# Mutating an antibody Fv against a protein from plasmid pRGI00460

The target, from the uncultured bacterium plasmid pRGI00460: MDVVIRDAKTIEEFKNRRADMEQRATHYYETHRAACEDWRDGEPSRALYSWDGSFIVEYTSGRWWHYRDTSSGVEWY

The starting Fv, with heavy chain (HC) and light chain (LC) each numbered sequentially: VH: EVQLQQSGPELVKPGASVKVSCKASGYSFTSSLFYWVKQSHGKSLEWIGYIIAEFGSTSYNQKFKGKATLTVDKSSSTAFMHLNSLTSEDSAVYYCARRITQTPEPLIYWGQGTSVTVSS VL: DIVLTQSPASLAVSLGQRATISCKASQSLLSKDNNLLNWYQQKPGQPPKLLIYAASKLQSAIPARFSGSGSGTDFTLNIHPVQEEDAATYYCQQLRQPPRTFGGGTKLEIK

Structure prediction before any mutation:
């Protein structure tokens, strides 16, 4: 899984931010997949933070989903 | 071809309700967020809220809770905004904006606006 | 709510010169690696049109004479060289947190 990170100043900062983003992508993937009767998007292939403040996970299907935490759970679109 | 067509102007009396429609074509309807924006004459833009077309879930500016209700009808590919208990302060042009969610970059289409005039 | 203050409220710029429009936020719009600010152009009788997203990224099909800069709380839209079709009102919008508020607008006129 590839992640997009900008403005990391050290190798350690980059590594920590990559691990955090991979964990977040995995969490959103598992949550979204668990809510689906027939998951068709495969596995996370790329992740980045979006221009609208959401977290994007691209899947092996080529599908992109935006994810956001809300008071009632994970919202995706 | 993507089109986003709003319903026509409304002239209504105080206390009435109005339902503004926003009909979409192109792309899958459910791959959309619909934003609603108010613009009073000669004034800036006010964010009302959005609805996620696939799920019908909404987020509102607290200022518009109780005033505006956002819904979608998948069978007609139409988003709606219902405004209740209208007063002269509700007179404005209302825009819908359709954000296509299939890409990480912004892809946003705007309706032409719907004029709502509340007159005694 | 995050308040966006635009300045000037209006300006008149000669054809071919530079127009500079400021947007100042009451709190930082930086979230992770993105400044969550959009710029829109609105001509009379038309809906807003997205010009710039994430503070500095040019929207597709928008001419390169439009540029955005800034970070945190201070942002700028530049138009150079100004053309007659650029006469419009310009709005910034923050996406950092709901409600996703707009600035008060800046009206650009061509001398």
């Amino acid at each position: 899984m590839d992640v997009v990170i900008r403005d990391a100043k050290t190798i350690e900062e980059f590594k920590n931010r990559r691990a955090d983003m991979e964990q977040r992508a995995t969490h959103y993937y598992e949550t979204h997949r668990a809510a689906c009767e027939d998951w068709r998007d495969g596995e996370p292939s790329r992740a980045l933070y979006s221009w609208d403040g959401s977290f994007i996970v691209e899947y092996t299907s080529g599908r992109w989903w935006h994810y956001r935490d809300t008071s009632s759970g994970v919202e995706w679109y | 071809e993507v089109q986003l067509q709003q319903s026509g102007p409304e002239l209504v009396k105080p206390g009435a309700s109005v339902k503004v429609s926003c009909k979409a074509s192109g792309y899958s309807f459910t791959s959309s967020l619909f934003y609603w924006v108010k613009q009073s004459h000669g004034k800036s833009l006010e964010w009302i809220g959005y609805i996620i077309a696939e799920f019908g879930s909404t987020s509102y500016n607290q200022k518009f809770k109780g005033k505006a209700t956002l819904t979608v009808d998948k069978s007609s590919s139409t988003a709606f905004m219902h405004l209740n208990s209208l007063t002269s302060e509700d007179s404005a042009v209302y825009y819908c904006a359709r954000r296509i969610t299939q890409t990480p970059e912004p892809l946003i289409y705007w309706g032409q606006g719907t004029s709502v005039t509340v007159s005694s | 709510d995050i308040v966006l203050t635009q300045s000037p409220a209006s300006l008149a710029v000669s054809l071919g010169q530079r127009a500079t429009i400021s947007c100042k936020a009451s709190q930082s719009l930086l979230s992770k690696d993105n400044n969550l600010l959009n710029w829109y152009q609105q001509k009379p009788g038309q809906p807003p049109k997205l010009l710039i997203y994430a503070a500095s990224k040019l929207q597709s099909a928008i001419p390169a004479r439009f540029s955005g800069s800034g970070s945190g709380t201070d942002f700028t839209l530049n138009i150079h060289p100004v053309q007659e079709e650029d006469a419009a009102t310009y709005y910034c919008q923050q996406l950092r947190q709901p409600p996703r508020t707009f600035g008060g607008g800046t009206k650009l006129e061509i001398k």

All structures and binding outcomes here are computed predictions, not measurements.

## HC R99G/P106I

The first candidate changes two CDR-H3 residues. HC R99 forms a salt bridge with target D52, hydrogen bonds to H66 and lies against W51, which HC P106 also touches.

Predicted affinity decreases sharply, and no reliable bound structure emerges. Losing both the arginine side chain and a rigid proline may loosen the loop. The starting design remains the parent sequence.

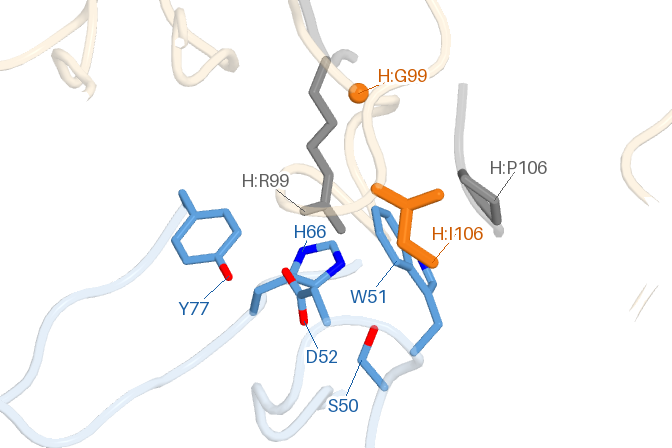
HC R99G/P106I laid onto the parent's pose near target W51, D52 and H66, with old side chains gray, new ones orange and target residues blue. Each close-up shows one of several predicted models, with close polar atoms joined by dashes; the discussion ignores those that don't recur across predictions.

## HC E54Q/T101Y

HC E54 in CDR-H2 grazes target W65, while HC T101 in CDR-H3 rests against Y77.

This candidate is far inferior by the score and is dropped. Its placement on the target is uncertain, so contacts offer no explanation, though tyrosine may be too bulky for the threonine's spot.

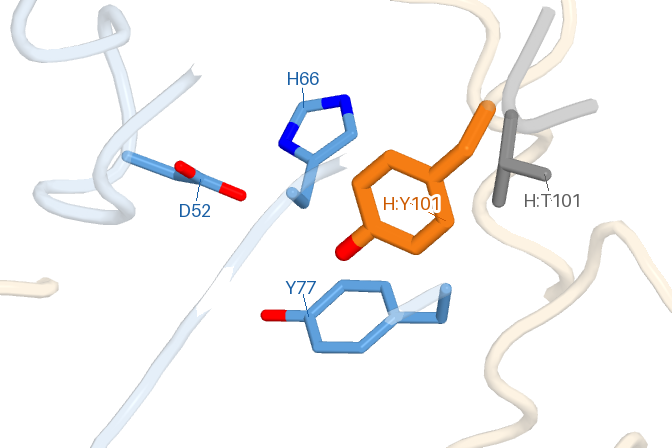
HC T101Y with target D52, H66 and Y77.

## HC Y50N/R99T

HC Y50 in CDR-H2 hydrogen bonds to target E75, and HC R99 engages W51, D52 and H66.

The modelled interface deteriorates, so the parent sequence stays. HC N50 finds no lasting partner, and HC T99 keeps only W51. HC I108 gains contact with W51, but HC P104 loses its backbone hydrogen bond there and LC L36 leaves D52. Both new side chains are probably too short to reach the old polar partners.

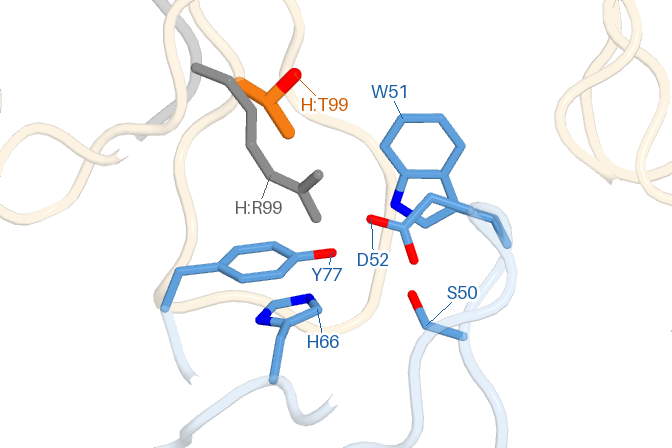
HC R99T with target W51, D52 and H66.

## HC T103H

HC T103 sits in the middle of CDR-H3 and only brushes target H66.

Predicted affinity falls steeply, and the mutation is discarded. The complex can no longer be modelled with confidence. So light a contact does not explain the loss; perhaps the small, branched threonine supports the loop's shape.

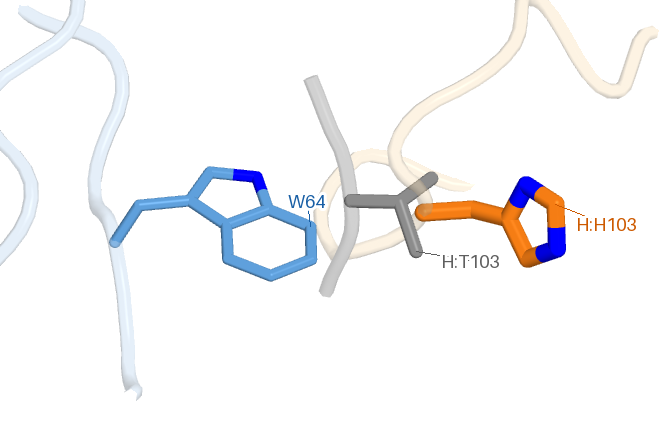
HC T103H beside target W64.

## HC R99Q and LC K32E

Here HC R99, with its salt bridge to target D52, becomes neutral. LC K32, which lies against target Y49 from CDR-L1, reverses its charge.

Predicted affinity increases, and this candidate becomes the parent sequence. HC Q99 still touches W51 and now hydrogen bonds to D52, while LC E32 stays on Y49. HC I108 picks up W51, and LC L36 lets go of D52. Glutamine seems long enough to keep a polar link, and glutamate may suit the nearby target R24 better than lysine does. Either mutation could be responsible.

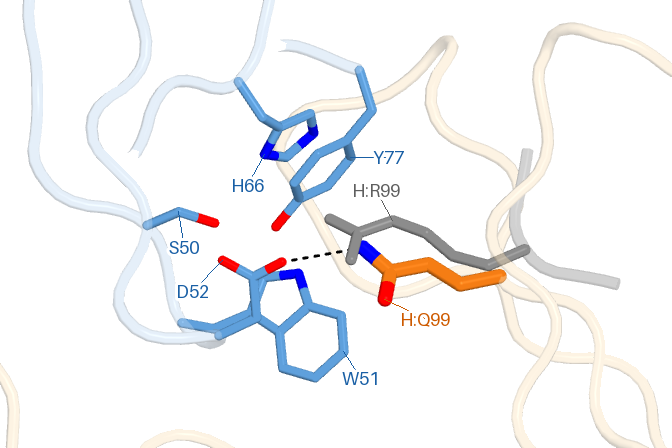
HC R99Q with target W51, D52 and H66.

## HC Q102N

HC Q102 in CDR-H3 uses its backbone to hydrogen bond to target W64. The mutation shortens its side chain by one carbon.

The modelled interface improves, and the change is carried forward. HC N102 lies against target R63 and hydrogen bonds both to it and to the W64 backbone. The shorter, less flexible amide may settle more easily against this strand.

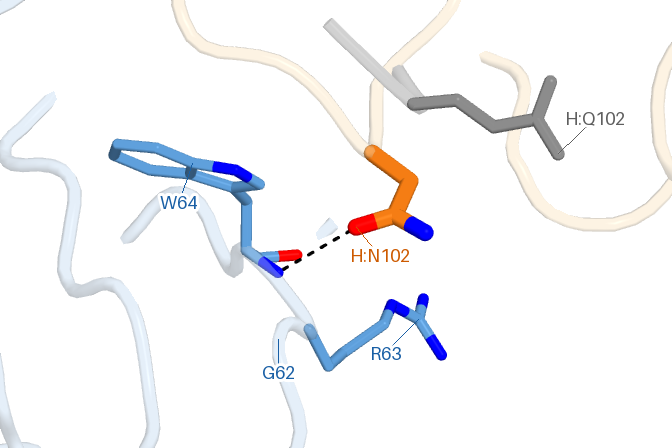
HC Q102N with target G62, R63 and W64.

## HC P106I

HC P106, the CDR-H3 proline against target W51, now changes by itself.

By the score the result is far inferior, and proline stays. Isoleucine still touches W51, so the contacts do not account for the drop. Proline's ring probably holds the loop in a useful shape, and this mutation may also explain much of the first candidate's result.

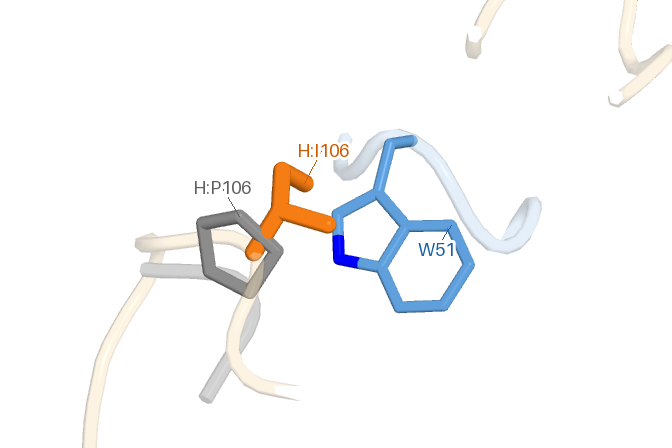
HC P106I beside target W51.

## HC F55Y and LC D33N

HC F55 in CDR-H2 nestles against target W65 and W76. LC D33 in CDR-L1 forms a salt bridge with R17, on a target helix.

Predicted affinity is essentially unchanged, and the parent sequence is retained. HC Y55 loses W65 but keeps W76 and adds a hydrogen bond to it. LC N33 gives up the salt bridge, still touches R17 and hydrogen bonds to the R6 backbone. Gains and losses plausibly cancel.

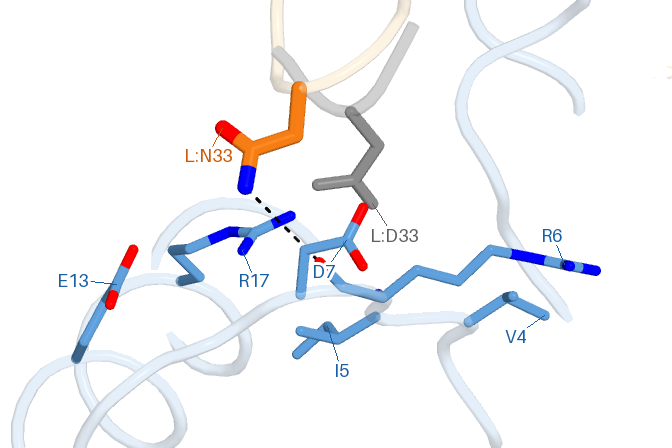
LC D33N with target R6, D7 and R17.

## HC L33I and LC E32D

HC L33 in CDR-H1 leans on target Y77, and LC E32 on Y49. Both mutations are conservative.

The candidate is inferior by the score and is set aside. Each new residue keeps its tyrosine partner, but HC N102 loses its contacts with R63 and W64. Small changes in shape may shift the Fv enough to disturb CDR-H3.

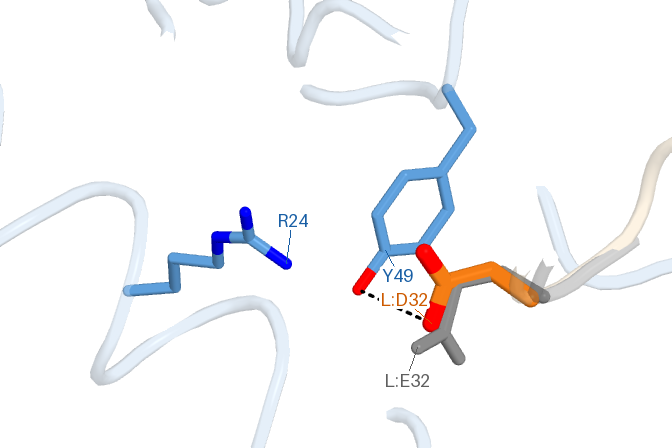
LC E32D with target R24 and Y49.

## HC N102K

HC N102 holds target R63 and the W64 backbone. Lysine replaces it with a longer, positively charged side chain.

Predicted affinity decreases, so asparagine stays. HC K102 makes only a hydrogen bond from its backbone to W64. The R63 contacts probably vanish because lysine's charged tip cannot accept a hydrogen bond and repels arginine.

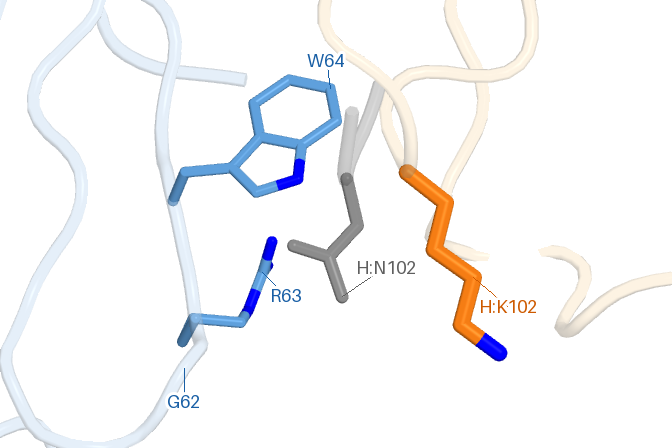
HC N102K with target G62, R63 and W64.

## HC S31D and LC P98Q

HC S31 in CDR-H1 just reaches target R63, while LC P98 in CDR-L3 has no consistent contact with the target.

This pair is superior by the score, and both mutations join the parent sequence. HC D31 forms a salt bridge with R63, and LC Q98 grazes R68. The new charge pair is the likelier cause, although neither mutation is tested alone.

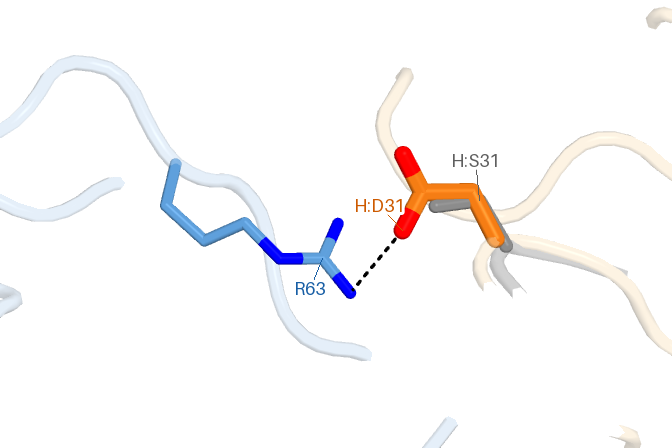
HC S31D beside target R63.

## HC I52W/Q99Y

HC I52 in CDR-H2 fits against target E75 and Y77. HC Q99 touches W51 and hydrogen bonds to D52. Both become large aromatics.

The modelled interface deteriorates severely, and neither mutation is kept. No dependable binding arrangement is found. Crowding at either position is a reasonable guess.

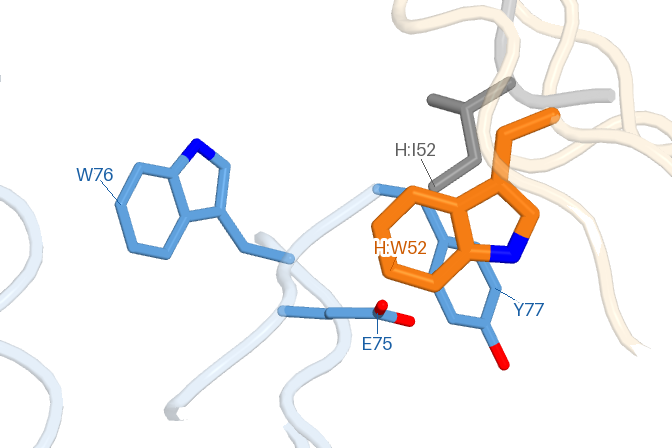
HC I52W with target E75, W76 and Y77.

## HC D31E/I52W

This candidate lengthens HC D31, the salt bridge partner of target R63, and again puts tryptophan in place of HC I52 beside E75 and Y77.

Predicted affinity decreases greatly, leaving the parent sequence in place. HC E31 has no stable partner. HC W52 reaches W65, W76 and Y77, but HC Y50 no longer lies against E75, nor HC F55 against W65. The large ring may displace its neighbours, and glutamate may be poorly placed for R63.

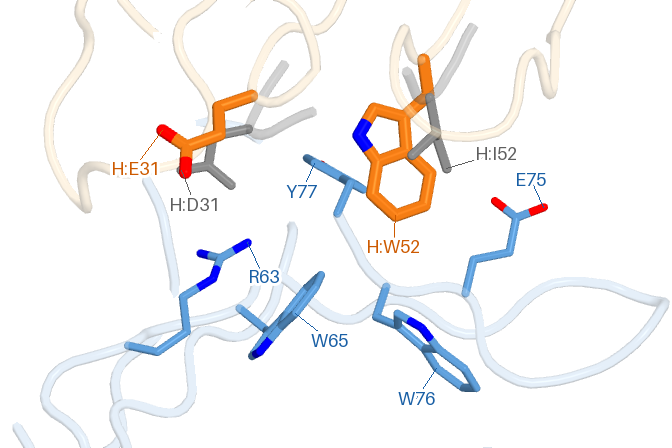
HC D31E/I52W with target R63, W65, E75, W76 and Y77.

## HC E54V/N102Q

HC E54, in light contact with target W65, becomes hydrophobic. HC N102, bound to R63 and W64, reverts to glutamine.

The score rates this candidate far inferior, and it goes no further. HC V54 skims W76, and HC F55 loses W65. HC Q102 makes the same contacts as asparagine here, so those bonds alone cannot explain the earlier preference for asparagine. Valine may unsettle CDR-H2, but the two effects cannot be separated.

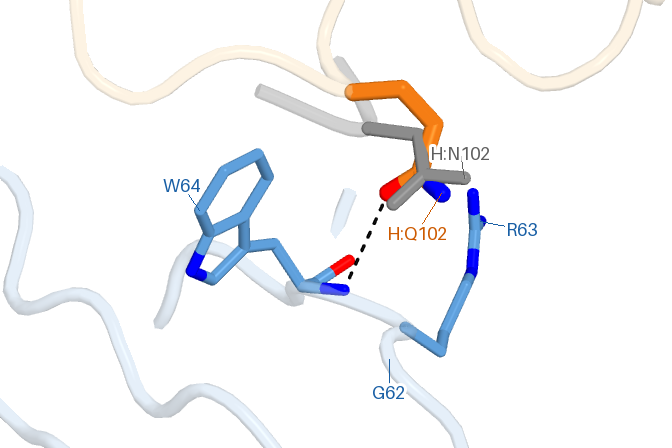
HC N102Q with target G62, R63 and W64.

## HC F55Q and LC E32Y

HC F55 gives up the ring that meets target W65 and W76, while LC E32, next to Y49, gains one.

The modelled interface holds about level, and the parent sequence stands. HC Q55 hydrogen bonds to the W76 backbone. LC Y32 stays against Y49 and hydrogen bonds to R24, and LC L36 gains contact with W51. These additions may offset the lost aromatic packing.

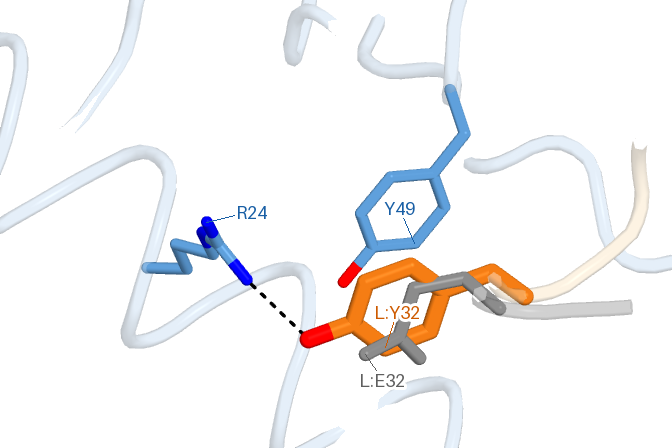
LC E32Y with target R24 and Y49.

## HC L33M/P104I

HC L33 contacts target Y77, and HC P104 in CDR-H3 rests on W64.

Predicted affinity decreases, and both mutations are left behind. HC M33 keeps Y77, while HC I104 reaches L48 and I56 as well as W64. Broader hydrophobic contact does not explain a loss; the cost may lie in removing a loop proline or in methionine's flexibility.

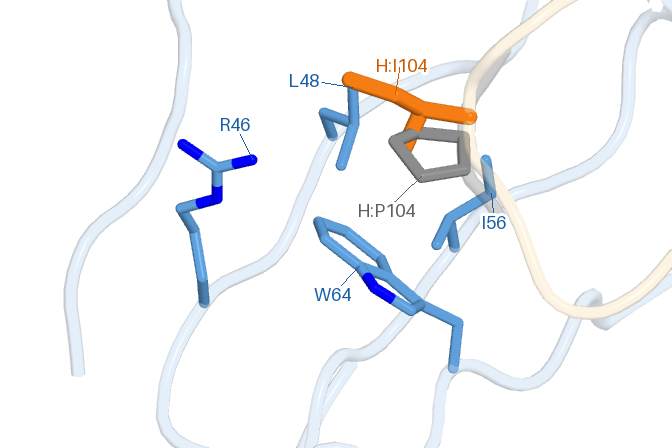
HC P104I with target L48, I56 and W64.

## What the predictions favor

The best design carries HC S31D/R99Q/Q102N and LC K32E/P98Q. It is far superior to the start by the score, and its interface is modelled with confidence.

Its sequence: VH: EVQLQQSGPELVKPGASVKVSCKASGYSFTDSLFYWVKQSHGKSLEWIGYIIAEFGSTSYNQKFKGKATLTVDKSSSTAFMHLNSLTSEDSAVYYCARQITNTPEPLIYWGQGTSVTVSS VL: DIVLTQSPASLAVSLGQRATISCKASQSLLSEDNNLLNWYQQKPGQPPKLLIYAASKLQSAIPARFSGSGSGTDFTLNIHPVQEEDAATYYCQQLRQQPRTFGGGTKLEIK

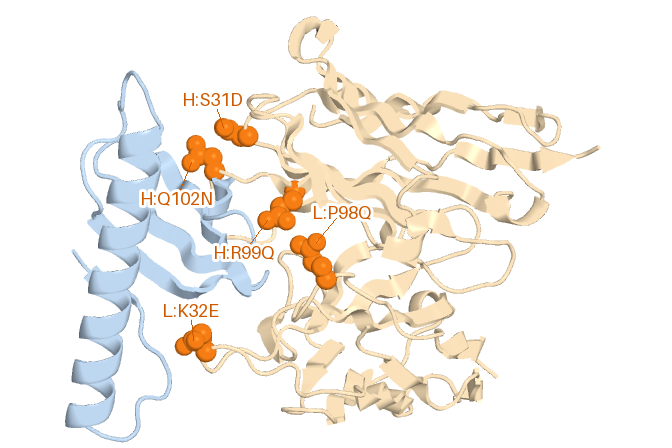
The final complex, with the target pale blue, the binder pale orange and side chains that differ from the start as orange spheres.

The predictions favor compact hydrophobic side chains against the target's aromatic residues. HC P106, HC I108, LC Y53 and LC L95 surround W51. HC P104 meets W64, and HC L33, I52 and T101 cover Y77. HC F55 lies against W65 and W76, though tyrosine and glutamine are tolerated there in paired mutations.

The target's charged residues favor partners of suitable length and polarity: aspartate at HC 31 and asparagine at HC 102 for R63, glutamine at HC 99 for D52, and tyrosine at HC 50 for E75. On the light chain, E32 sits by Y49 and D33 pairs with R17, although the salt bridge appears replaceable.

The clearest changes to avoid are HC P106I, T103H and N102K, each of which lowers predicted affinity by itself. Evidence from paired mutations also cautions against large aromatics at HC 52, 99 and 101, and against replacing HC E54 or P104. Above all, the predictions favor preserving the shape of CDR-H3 while tuning the polar contacts around it.